User: The target is the BRCT domain of DNA ligase from Limosilactobacillus reuteri: NPDSEWNGRRVVLTGKLTEMTRGEAKSWLENHGAKVTESVSKKTDIVIAGADAGSKLTKAQNLGIDVWNEQQFSQAMKEEQ

The starting antibody Fv is: VH: EVKLVESEGGLVQPGSSMKFSCTASGFTLTNYDMAWVRQVPGKGLEWVANIYSYTGKKDYLDSLKSRFIISRDNAKNILYLQMSSLKSEDTATYYCARLFGPFIFRYWGQGTTLTVSS VL: DIVMTQSQKFMSTSVGDRVSVTCKASQNVDDRFAWYQQKPGQSPKALIYSISNRASGVPDRFTGSGSGTDFTLTINNVQSEDLAYFCQQYYEQTFTFGGGTKLEIK

The two are predicted to dock like this:
């Protein structure tokens, strides 16, 4: 969706989500134009961190990447609808 | 509807203190990274401070960090900017803003004007 | 500090024209680059992020291009409300804005 706020955003998912699976989150993001990747880098826009997030969260914090919890993601999804 | 409304501005003397509030509606303030940005006559836009949702960390423009404090009241859904030891160069229109993604100022309030003049 | 330079403070144009607003960063900012629009009496509005991605609700007559240090906002079909444009970098947790370019519309 080229008019989405997510279009072109590079997103990493980490940890366990409670309101959806990571696969569902990935599909939603990709349907809204985001680029979901497995690795955190300086080019990552947002890391969405669920429970028990591991080294990807630590790397995001060390690189100064914006980190969102599941509640922030759920709210942003609602705003897109 | 996302809405941000800054408190009334004013005219103050150098050395004074001032506190702006920003009332957020249409969203829960603590779920978003928030910022203050000011528009300085003749110099344009200047970032002032951020408060990050996930960590609660506060970042400031280096030249302001000894005099300016960003804070929030989660129960009232209000963002604050406390300014002390005001100088004439602090004269500006101050905007609160909600960020989206890495540091894009996506939603802005209407702005409130501070004038620091003797 | 990363300095963002918009070398033209004012640009004369007419309704219907195509205009290019430029911005130069003092160092490479990758794609951590945005454009903002400000109409008279209004607060700034995010227009373009990540060099070329239009923010939600922004018409396709606005396009962003460039890379690294040199960035361009192209405005097709200039309208009477198109007034001021500011660039912004957000590289490595720093934020600076250009001085702005104001369109003087005939």
């Amino acid at each position: 969706n080229p008019d989405s706020e997510w279009n072109g955003r590079r997103v990493v998912l980490t940890g366990k989500l409670t309101e959806m699976t990571r696969g569902e989150a990935k599909s939603w993001l990709e349907n809204h134009g985001a680029k979901v990747t497995e690795s955190v880098s300086k080019k990552t826009d947002i890391v969405i961190a669920g429970a028990d997030a591991g080294s990807k969260l630590t790397k995001a914090q060390n690189l100064g990447i914006d980190v969102w919890n599941e509640q922030q993601f759920s709210q942003a999804m609602k705003e897109e609808q | 509807e996302v809405k941000l409304v800054e408190s009334e501005g004013g005219l103050v003397q150098p050395g004074s203190s001032m506190k702006f509030s920003c009332t957020a509606s249409g969203f829960t303030l603590t779920n978003y990274d928030m910022a203050w940005v000011r528009q300085v006559p003749g110099k344009g836009l200047e970032w002032v401070a951020n408060i990050y949702s996930y960590t609660g960390k506060k970042d400031y423009l280096d030249s302001l960090k000894s005099r300016f404090i960003i804070s929030r009241d989660n129960a009232k859904n209000i963002l604050y900017l406390q300014m002390s030891s005001l100088k004439s160069e602090d004269t500006a229109t101050y905007y609160c803003a909600r960020l989206f993604g890495p540091f894009i100022f996506r939603y802005w309030g209407q702005g409130t004007t501070l004038t620091v003049s003797s | 500090d990363i300095v963002m330079t918009q070398s033209q403070k004012f640009m004369s144009t007419s309704v219907g024209d195509r205009v290019s607003v430029t911005c130069k960063a003092s160092q490479n900012v990758d794609d951590r680059f945005a454009w903002y629009q400000q109409k008279p009496g209004q607060s700034p509005k995010a227009l373009i992020y990540s060099i070329s991605n239009r923010a939600s609700g922004v018409p396709d007559r606005f396009t962003g291009s460039g890379s690294g240090t040199d960035f361009t906002l192209t405005i097709n079909n200039v309208q009477s409300e198109d007034l001021a444009y500011f660039c912004q970098q957000y590289y490595e947790q720093t934020f600076t804005f250009g001085g702005g370019t104001k369109l003087e519309i005939k």

Where do they meet?

Advisor: The modelled site spans the target's N-terminal loop, the stretches around Asp45 and Trp68, and the helix carrying Gln72, Gln75 and Glu79. Every structure and outcome here is predicted by computation, with no binding measured. Antibody residues carry H: or L: and are numbered sequentially along each chain; target residues have no prefix.

User: What does H:F103M do in the first round?

Advisor: H:Phe103, in CDR-H3, has no stable target contact. The mutation is computed to be neutral. Methionine finds no partner either, and the starting design remains the incumbent, the best so far.

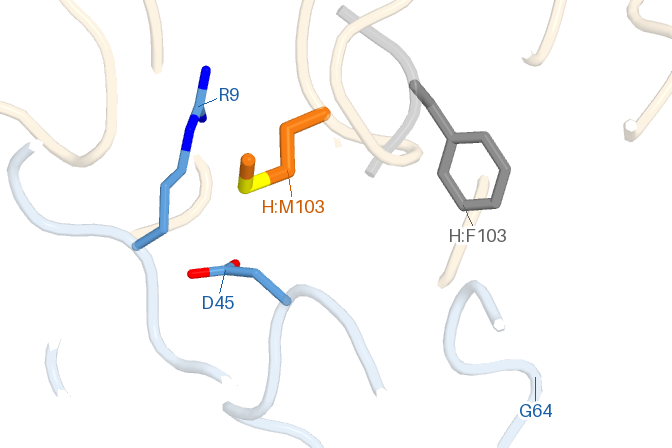
H:F103M near Arg9, Asp45 and Gly64, with the old side chain gray, the new one orange and target residues blue. Here and below, any dashes link polar atoms that lie close in one sampled model; the text follows the consensus of the predictions, so the two can differ.

User: And L:D31P?

Advisor: L:Asp31, in CDR-L1, forms a salt bridge with Arg10. Proline is computed to be unfavorable. It makes no lasting contact, so the lost charge pair is the likely cost.

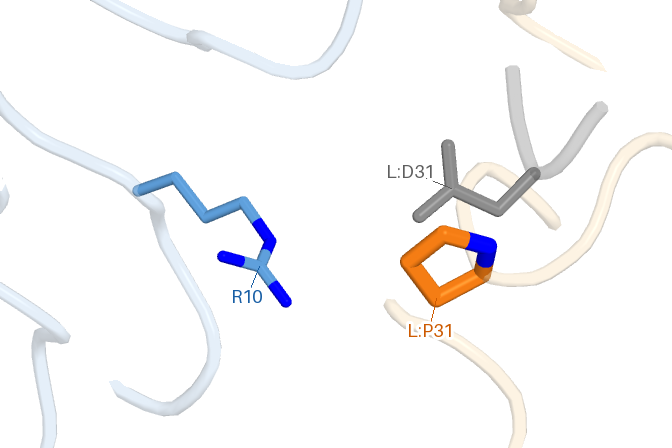
L:D31P beside Arg10.

User: What about H:G101P, H:R106A and L:R32E together?

Advisor: In CDR-H3, H:Gly101 grazes Ile46, Asp66 and Trp68, and H:Arg106 pairs with Glu5. L:Arg32 lies against Lys43, near Arg10, and pairs with Asp45. The combination is computed to be strongly unfavorable. No reliable binding arrangement emerges; removing salt bridges may contribute, but no mutation can be singled out.

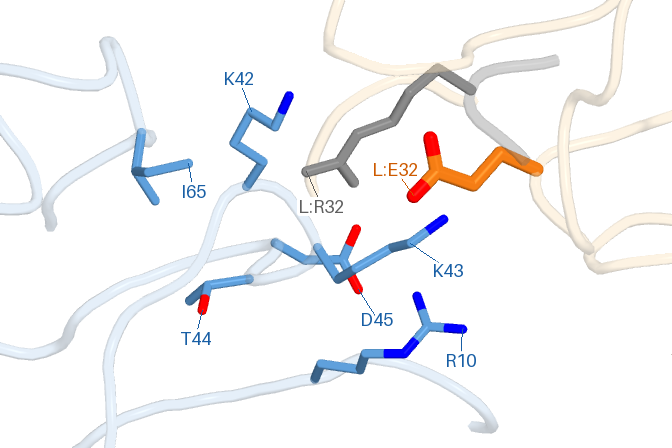
L:R32E with Arg10, Lys43 and Asp45.

User: How does H:P102R fare?

Advisor: H:Pro102, in CDR-H3, only brushes Asp45. The change is computed to be neutral, so the incumbent stays. Arginine hydrogen-bonds to the Gly64 backbone and rests on Asp66, but added contacts need not improve a design.

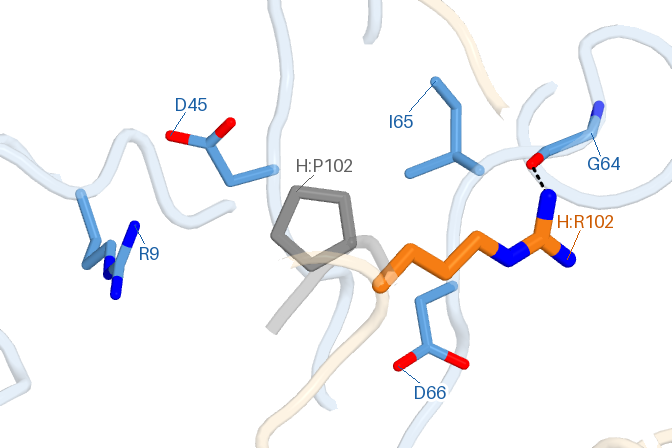
H:P102R with Asp45, Gly64 and Asp66.

User: What happens with H:Y32V, H:S53T and H:R98G?

Advisor: H:Tyr32, in CDR-H1, lies against Gln75 and hydrogen-bonds to Glu79. H:Ser53, in CDR-H2, skims Gln72, and H:Arg98, in CDR-H3, forms a salt bridge with Glu79. This set is computed to be favorable, and all three enter the incumbent.

H:Thr53 now packs against Gln72, which gains a hydrogen bond from H:Asp33. H:Val32 hardly reaches Gln75, and H:Gly98 has no partner. Smaller side chains at H:32 and H:98 may let the helix settle differently, though the credit cannot be divided.

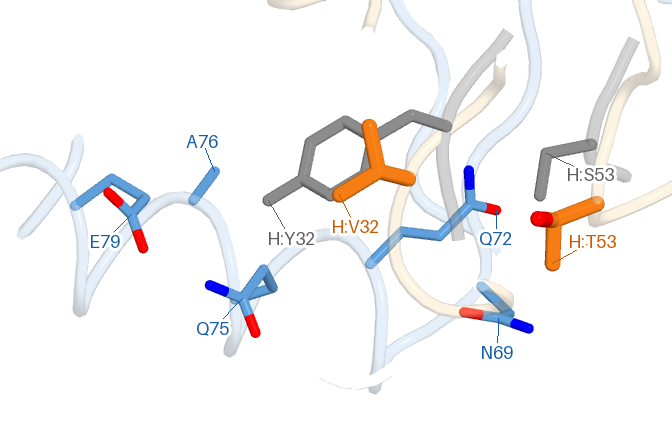
H:Y32V and H:S53T with Gln72, Gln75 and Glu79.

User: And H:R106K?

Advisor: H:Arg106 pairs with Glu5. Lysine is computed to be neutral and is not kept. It preserves the salt bridge, suggesting that either positive side chain serves.

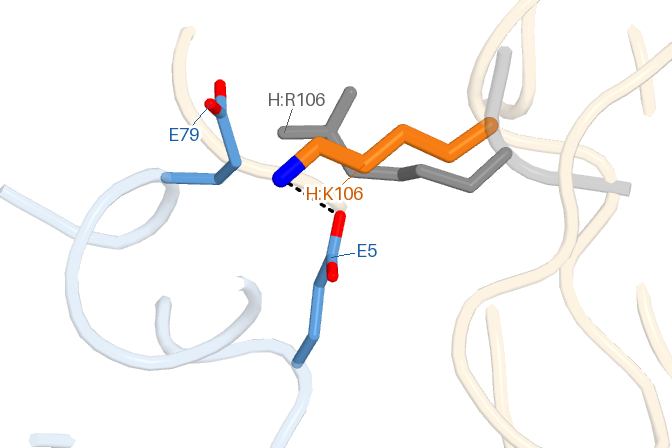
H:R106K with Glu5 and Glu79.

User: What about H:F27N, H:T28M and H:D33Y in CDR-H1?

Advisor: H:Phe27 and H:Thr28 graze Gln75, while H:Asp33 hydrogen-bonds to Gln72 near the like-charged Asp66. Together the mutations are computed to be strongly unfavorable. The antibody cannot be placed with confidence, perhaps because that bond is lost or the loop changes shape.

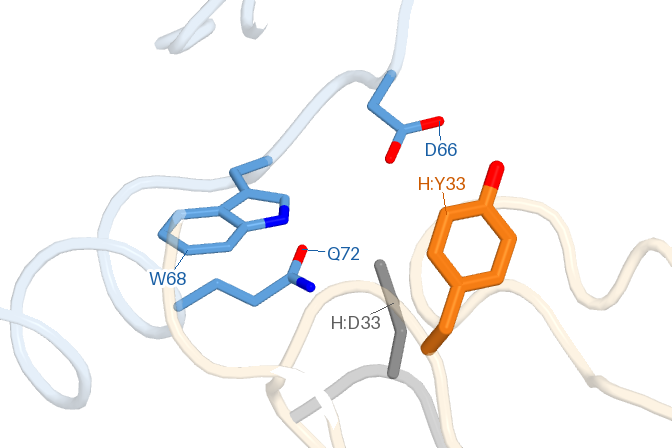
H:D33Y laid onto the incumbent's pose, with Asp66, Trp68 and Gln72.

User: What does L:R32S do?

Advisor: In this incumbent, L:Arg32 hydrogen-bonds to the backbone of Lys42 and Thr44. Replacing it is computed to be unfavorable. Serine holds no contact, probably because it is too short to reach that loop.

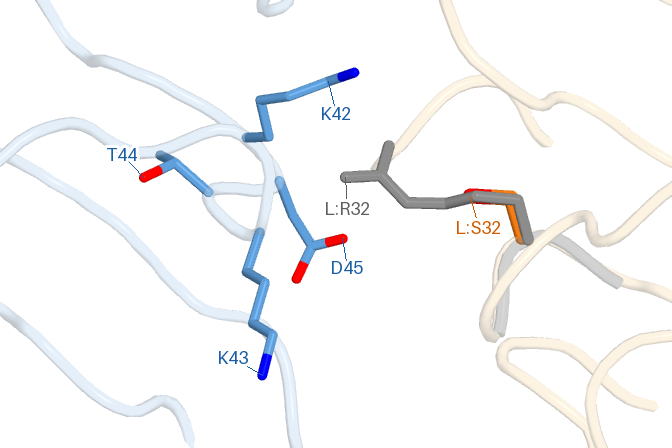
L:R32S beside Lys42 through Asp45.

User: And H:Y52N?

Advisor: H:Tyr52, in CDR-H2, has only a glancing contact with Asp66. Asparagine is computed to be strongly unfavorable, leaving no dependable model of the complex. The contacts do not explain this; the ring might support neighboring loops.

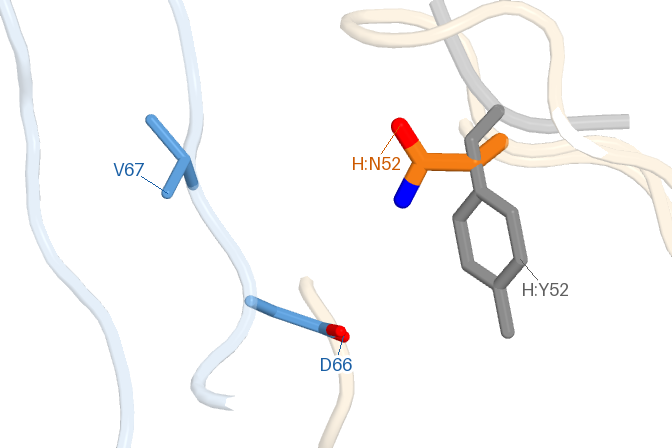
H:Y52N near Asp66 and Val67.

User: How does H:G101P fare alone?

Advisor: H:Gly101 sits loosely by Arg9, Ile46, Asp66 and Trp68. Proline is computed to be strongly favorable and joins the incumbent. Its ring packs against Ile46, Asp66 and Trp68, and its backbone hydrogen-bonds to Arg9. On the helix, H:Val2 now meets Glu79, while H:Phe27 and H:Thr28 engage Gln75.

Proline probably fills a partly hydrophobic hollow and stiffens the loop. Its earlier appearance, with two other mutations on the starting design, concealed this potential.

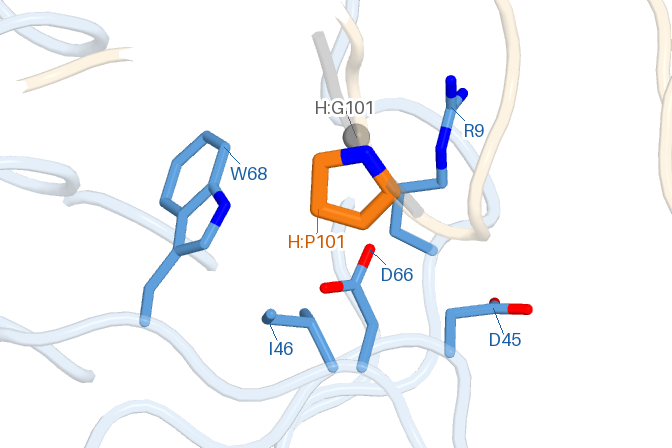
H:G101P with Arg9, Ile46, Asp66 and Trp68.

User: What about H:N31S, H:T53S and H:P101G?

Advisor: H:Asn31 rests on Gln71 and Gln75, H:Thr53 on Gln72, and H:Pro101 in its hollow. This round is computed to be strongly unfavorable. The serines hydrogen-bond to Gln71 and Gln72 respectively, but glycine merely brushes Trp68, and the antibody shifts, shedding its recently gained helix contacts. Lost packing plausibly outweighs the new bonds.

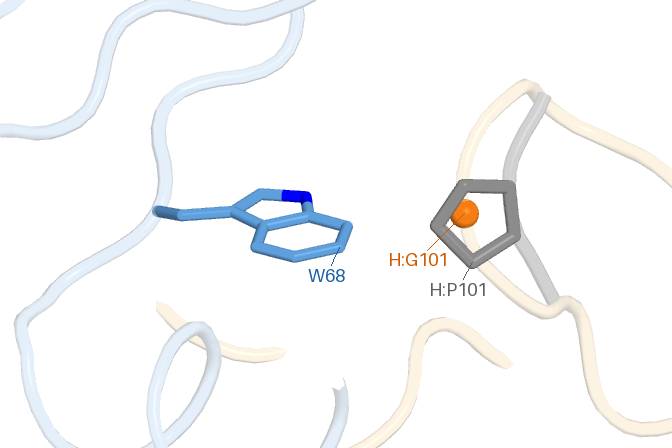
H:P101G near Trp68, with the incumbent laid onto the new pose.

User: And H:T53S by itself?

Advisor: H:Thr53 packs against Gln72. Removing its methyl group is computed to be strongly unfavorable. Serine hydrogen-bonds to Gln72, yet the pose shifts and the helix contacts of H:Val2, H:Phe27 and H:Thr28 go. Threonine's particular shape seems to keep the helix seated.

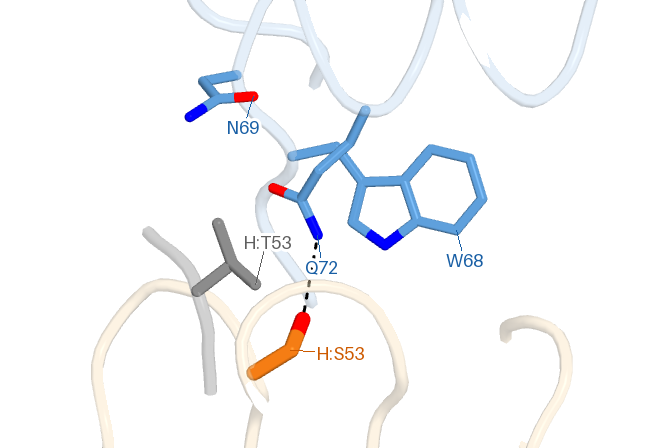
H:T53S with Trp68, Asn69 and Gln72.

User: What happens with H:T53I, H:Y54R and H:P101V?

Advisor: H:Thr53 meets Gln72, H:Pro101 fills its hollow, and H:Tyr54 covers Ala49, Leu57, Val67, Trp68 and Asn69. The trio is computed to be strongly unfavorable. The antibody docks differently: arginine pairs with Glu5 and Glu79, valine meets Glu5 and Asn7, and isoleucine has no partner. A charge may suit tyrosine's largely nonpolar patch poorly, but that mutation is not isolated.

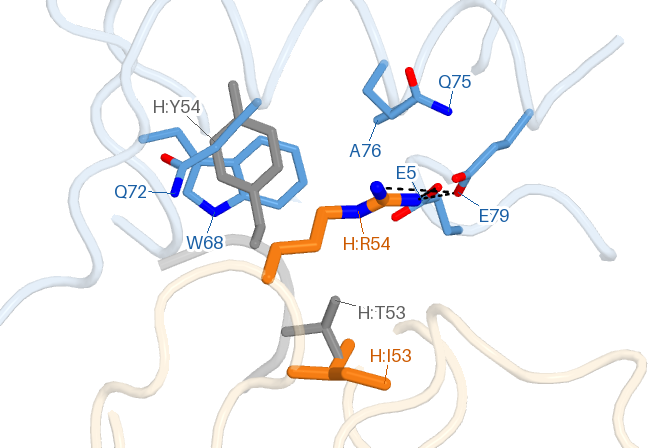
H:Y54R and H:T53I with Glu5, Gln72 and Glu79, the incumbent laid onto the new pose.

User: And H:V32Y, H:T53S and H:P101G?

Advisor: H:Val32 skims Gln72 and Gln75, with H:Thr53 and H:Pro101 packed as before. Restoring these starting residues is computed to be strongly unfavorable. Tyrosine hydrogen-bonds to Gln75 and Glu79, but serine and glycine make only faint contact in a shifted pose. H:T53S alone is costly, so tyrosine's share is unclear.

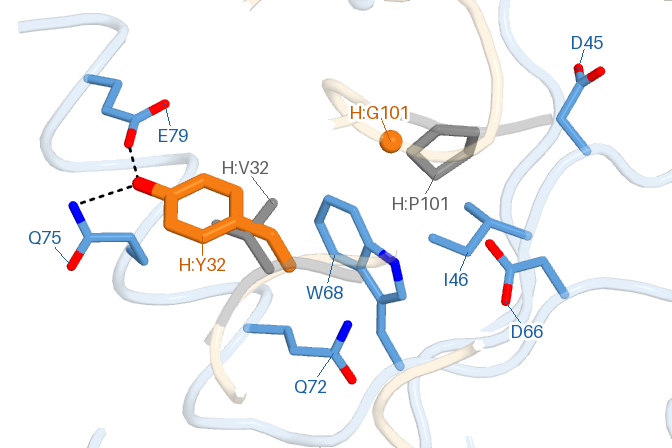
H:P101G and H:V32Y with Ile46, Trp68, Gln75 and Glu79.

User: What does H:N31M do?

Advisor: H:Asn31 lies against Gln71 and Gln75. Methionine is computed to be neutral, leaving the incumbent unchanged. It keeps both contacts and adds Gln72, while H:Tyr107 loses a hydrogen bond to Glu79, possibly an even trade.

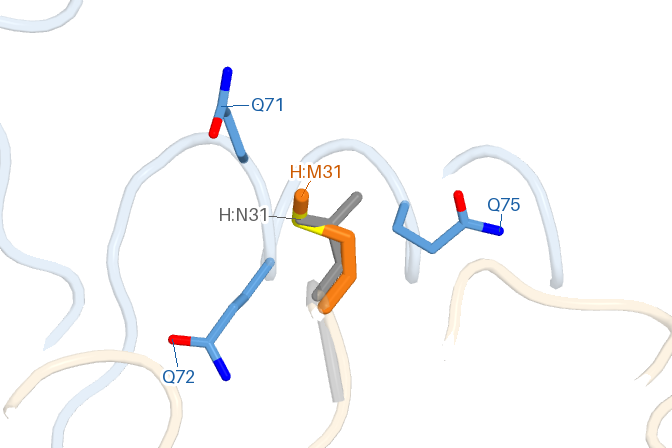
H:N31M with Gln71, Gln72 and Gln75.

User: How about H:T53W, L:Y49H and L:S56V?

Advisor: H:Thr53 touches Gln72. Framework residue L:Tyr49 hydrogen-bonds to Arg9 and the Asn7 backbone, and L:Ser56, in CDR-L2, to Glu5 and the Asp3 backbone. The result is computed to be strongly unfavorable. In a shifted pose, tryptophan meets Val67 and Trp68, while histidine and valine both contact Glu5. Added bulk and lost hydrogen bonds could each contribute.

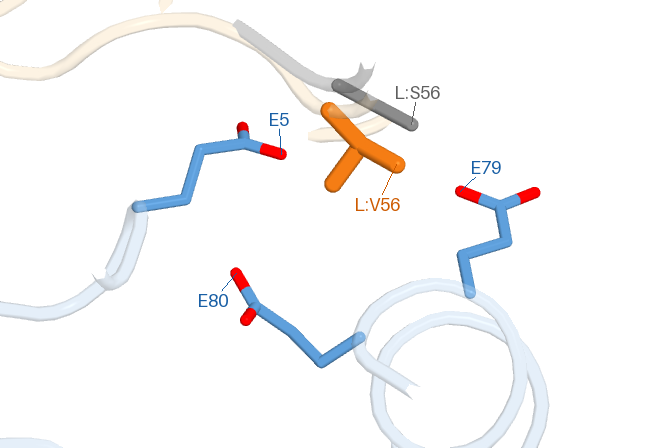
L:S56V with Glu5, Glu79 and Glu80, the incumbent laid onto the new pose.

User: And H:G98R?

Advisor: H:Gly98 has no stable target contact. Bringing arginine back is computed to be strongly unfavorable. It finds no partner, and the antibody adopts a different pose. Direct contacts offer no explanation; glycine may leave room that this incumbent's loops need.

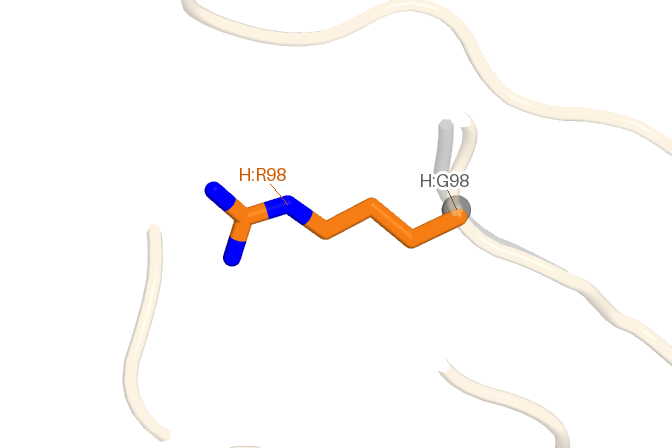
H:G98R, with the incumbent laid onto the new pose and no target residue close enough to draw.

User: Which design is best overall?

Advisor: The incumbent carrying H:Y32V, H:S53T, H:R98G and H:G101P is computed to be strongly favorable relative to the start, with a confidently predicted interface.

Its sequence is: VH: EVKLVESEGGLVQPGSSMKFSCTASGFTLTNVDMAWVRQVPGKGLEWVANIYTYTGKKDYLDSLKSRFIISRDNAKNILYLQMSSLKSEDTATYYCAGLFPPFIFRYWGQGTTLTVSS VL: DIVMTQSQKFMSTSVGDRVSVTCKASQNVDDRFAWYQQKPGQSPKALIYSISNRASGVPDRFTGSGSGTDFTLTINNVQSEDLAYFCQQYYEQTFTFGGGTKLEIK

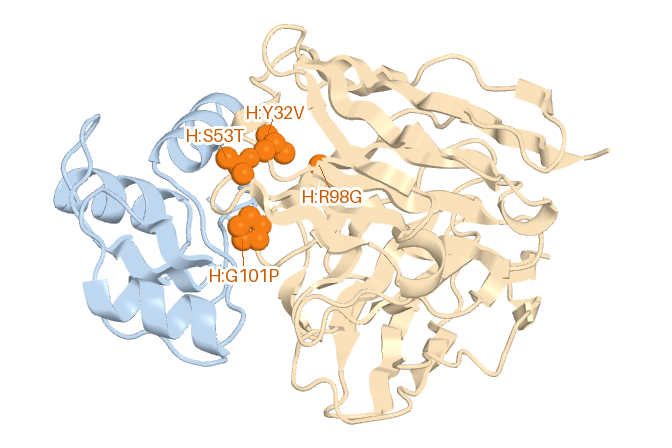
The final complex, with the target pale blue, the antibody pale orange and mutated side chains as orange spheres.

User: What does this target want from a binder?

Advisor: The predictions favor close packing around Trp68, supplied by proline at H:101 and the aromatic rings of H:Phe100 and H:Tyr54, with threonine at H:53 against Gln72. They also favor glycine at H:98 and tyrosine at H:52, despite little direct contact.

Around that center, the preferred design keeps a positive charge at H:106 for Glu5, aspartate at L:31 for nearby basic residues, arginine at L:32 for the Lys42 backbone, and hydroxyl groups at L:49 and L:56 for the N-terminal loop. H:31 tolerates methionine.

The predictions argue against shrinking H:52, H:53 or L:32, restoring arginine at H:98, or trading snug packing for extra polar contacts that come with a displaced pose.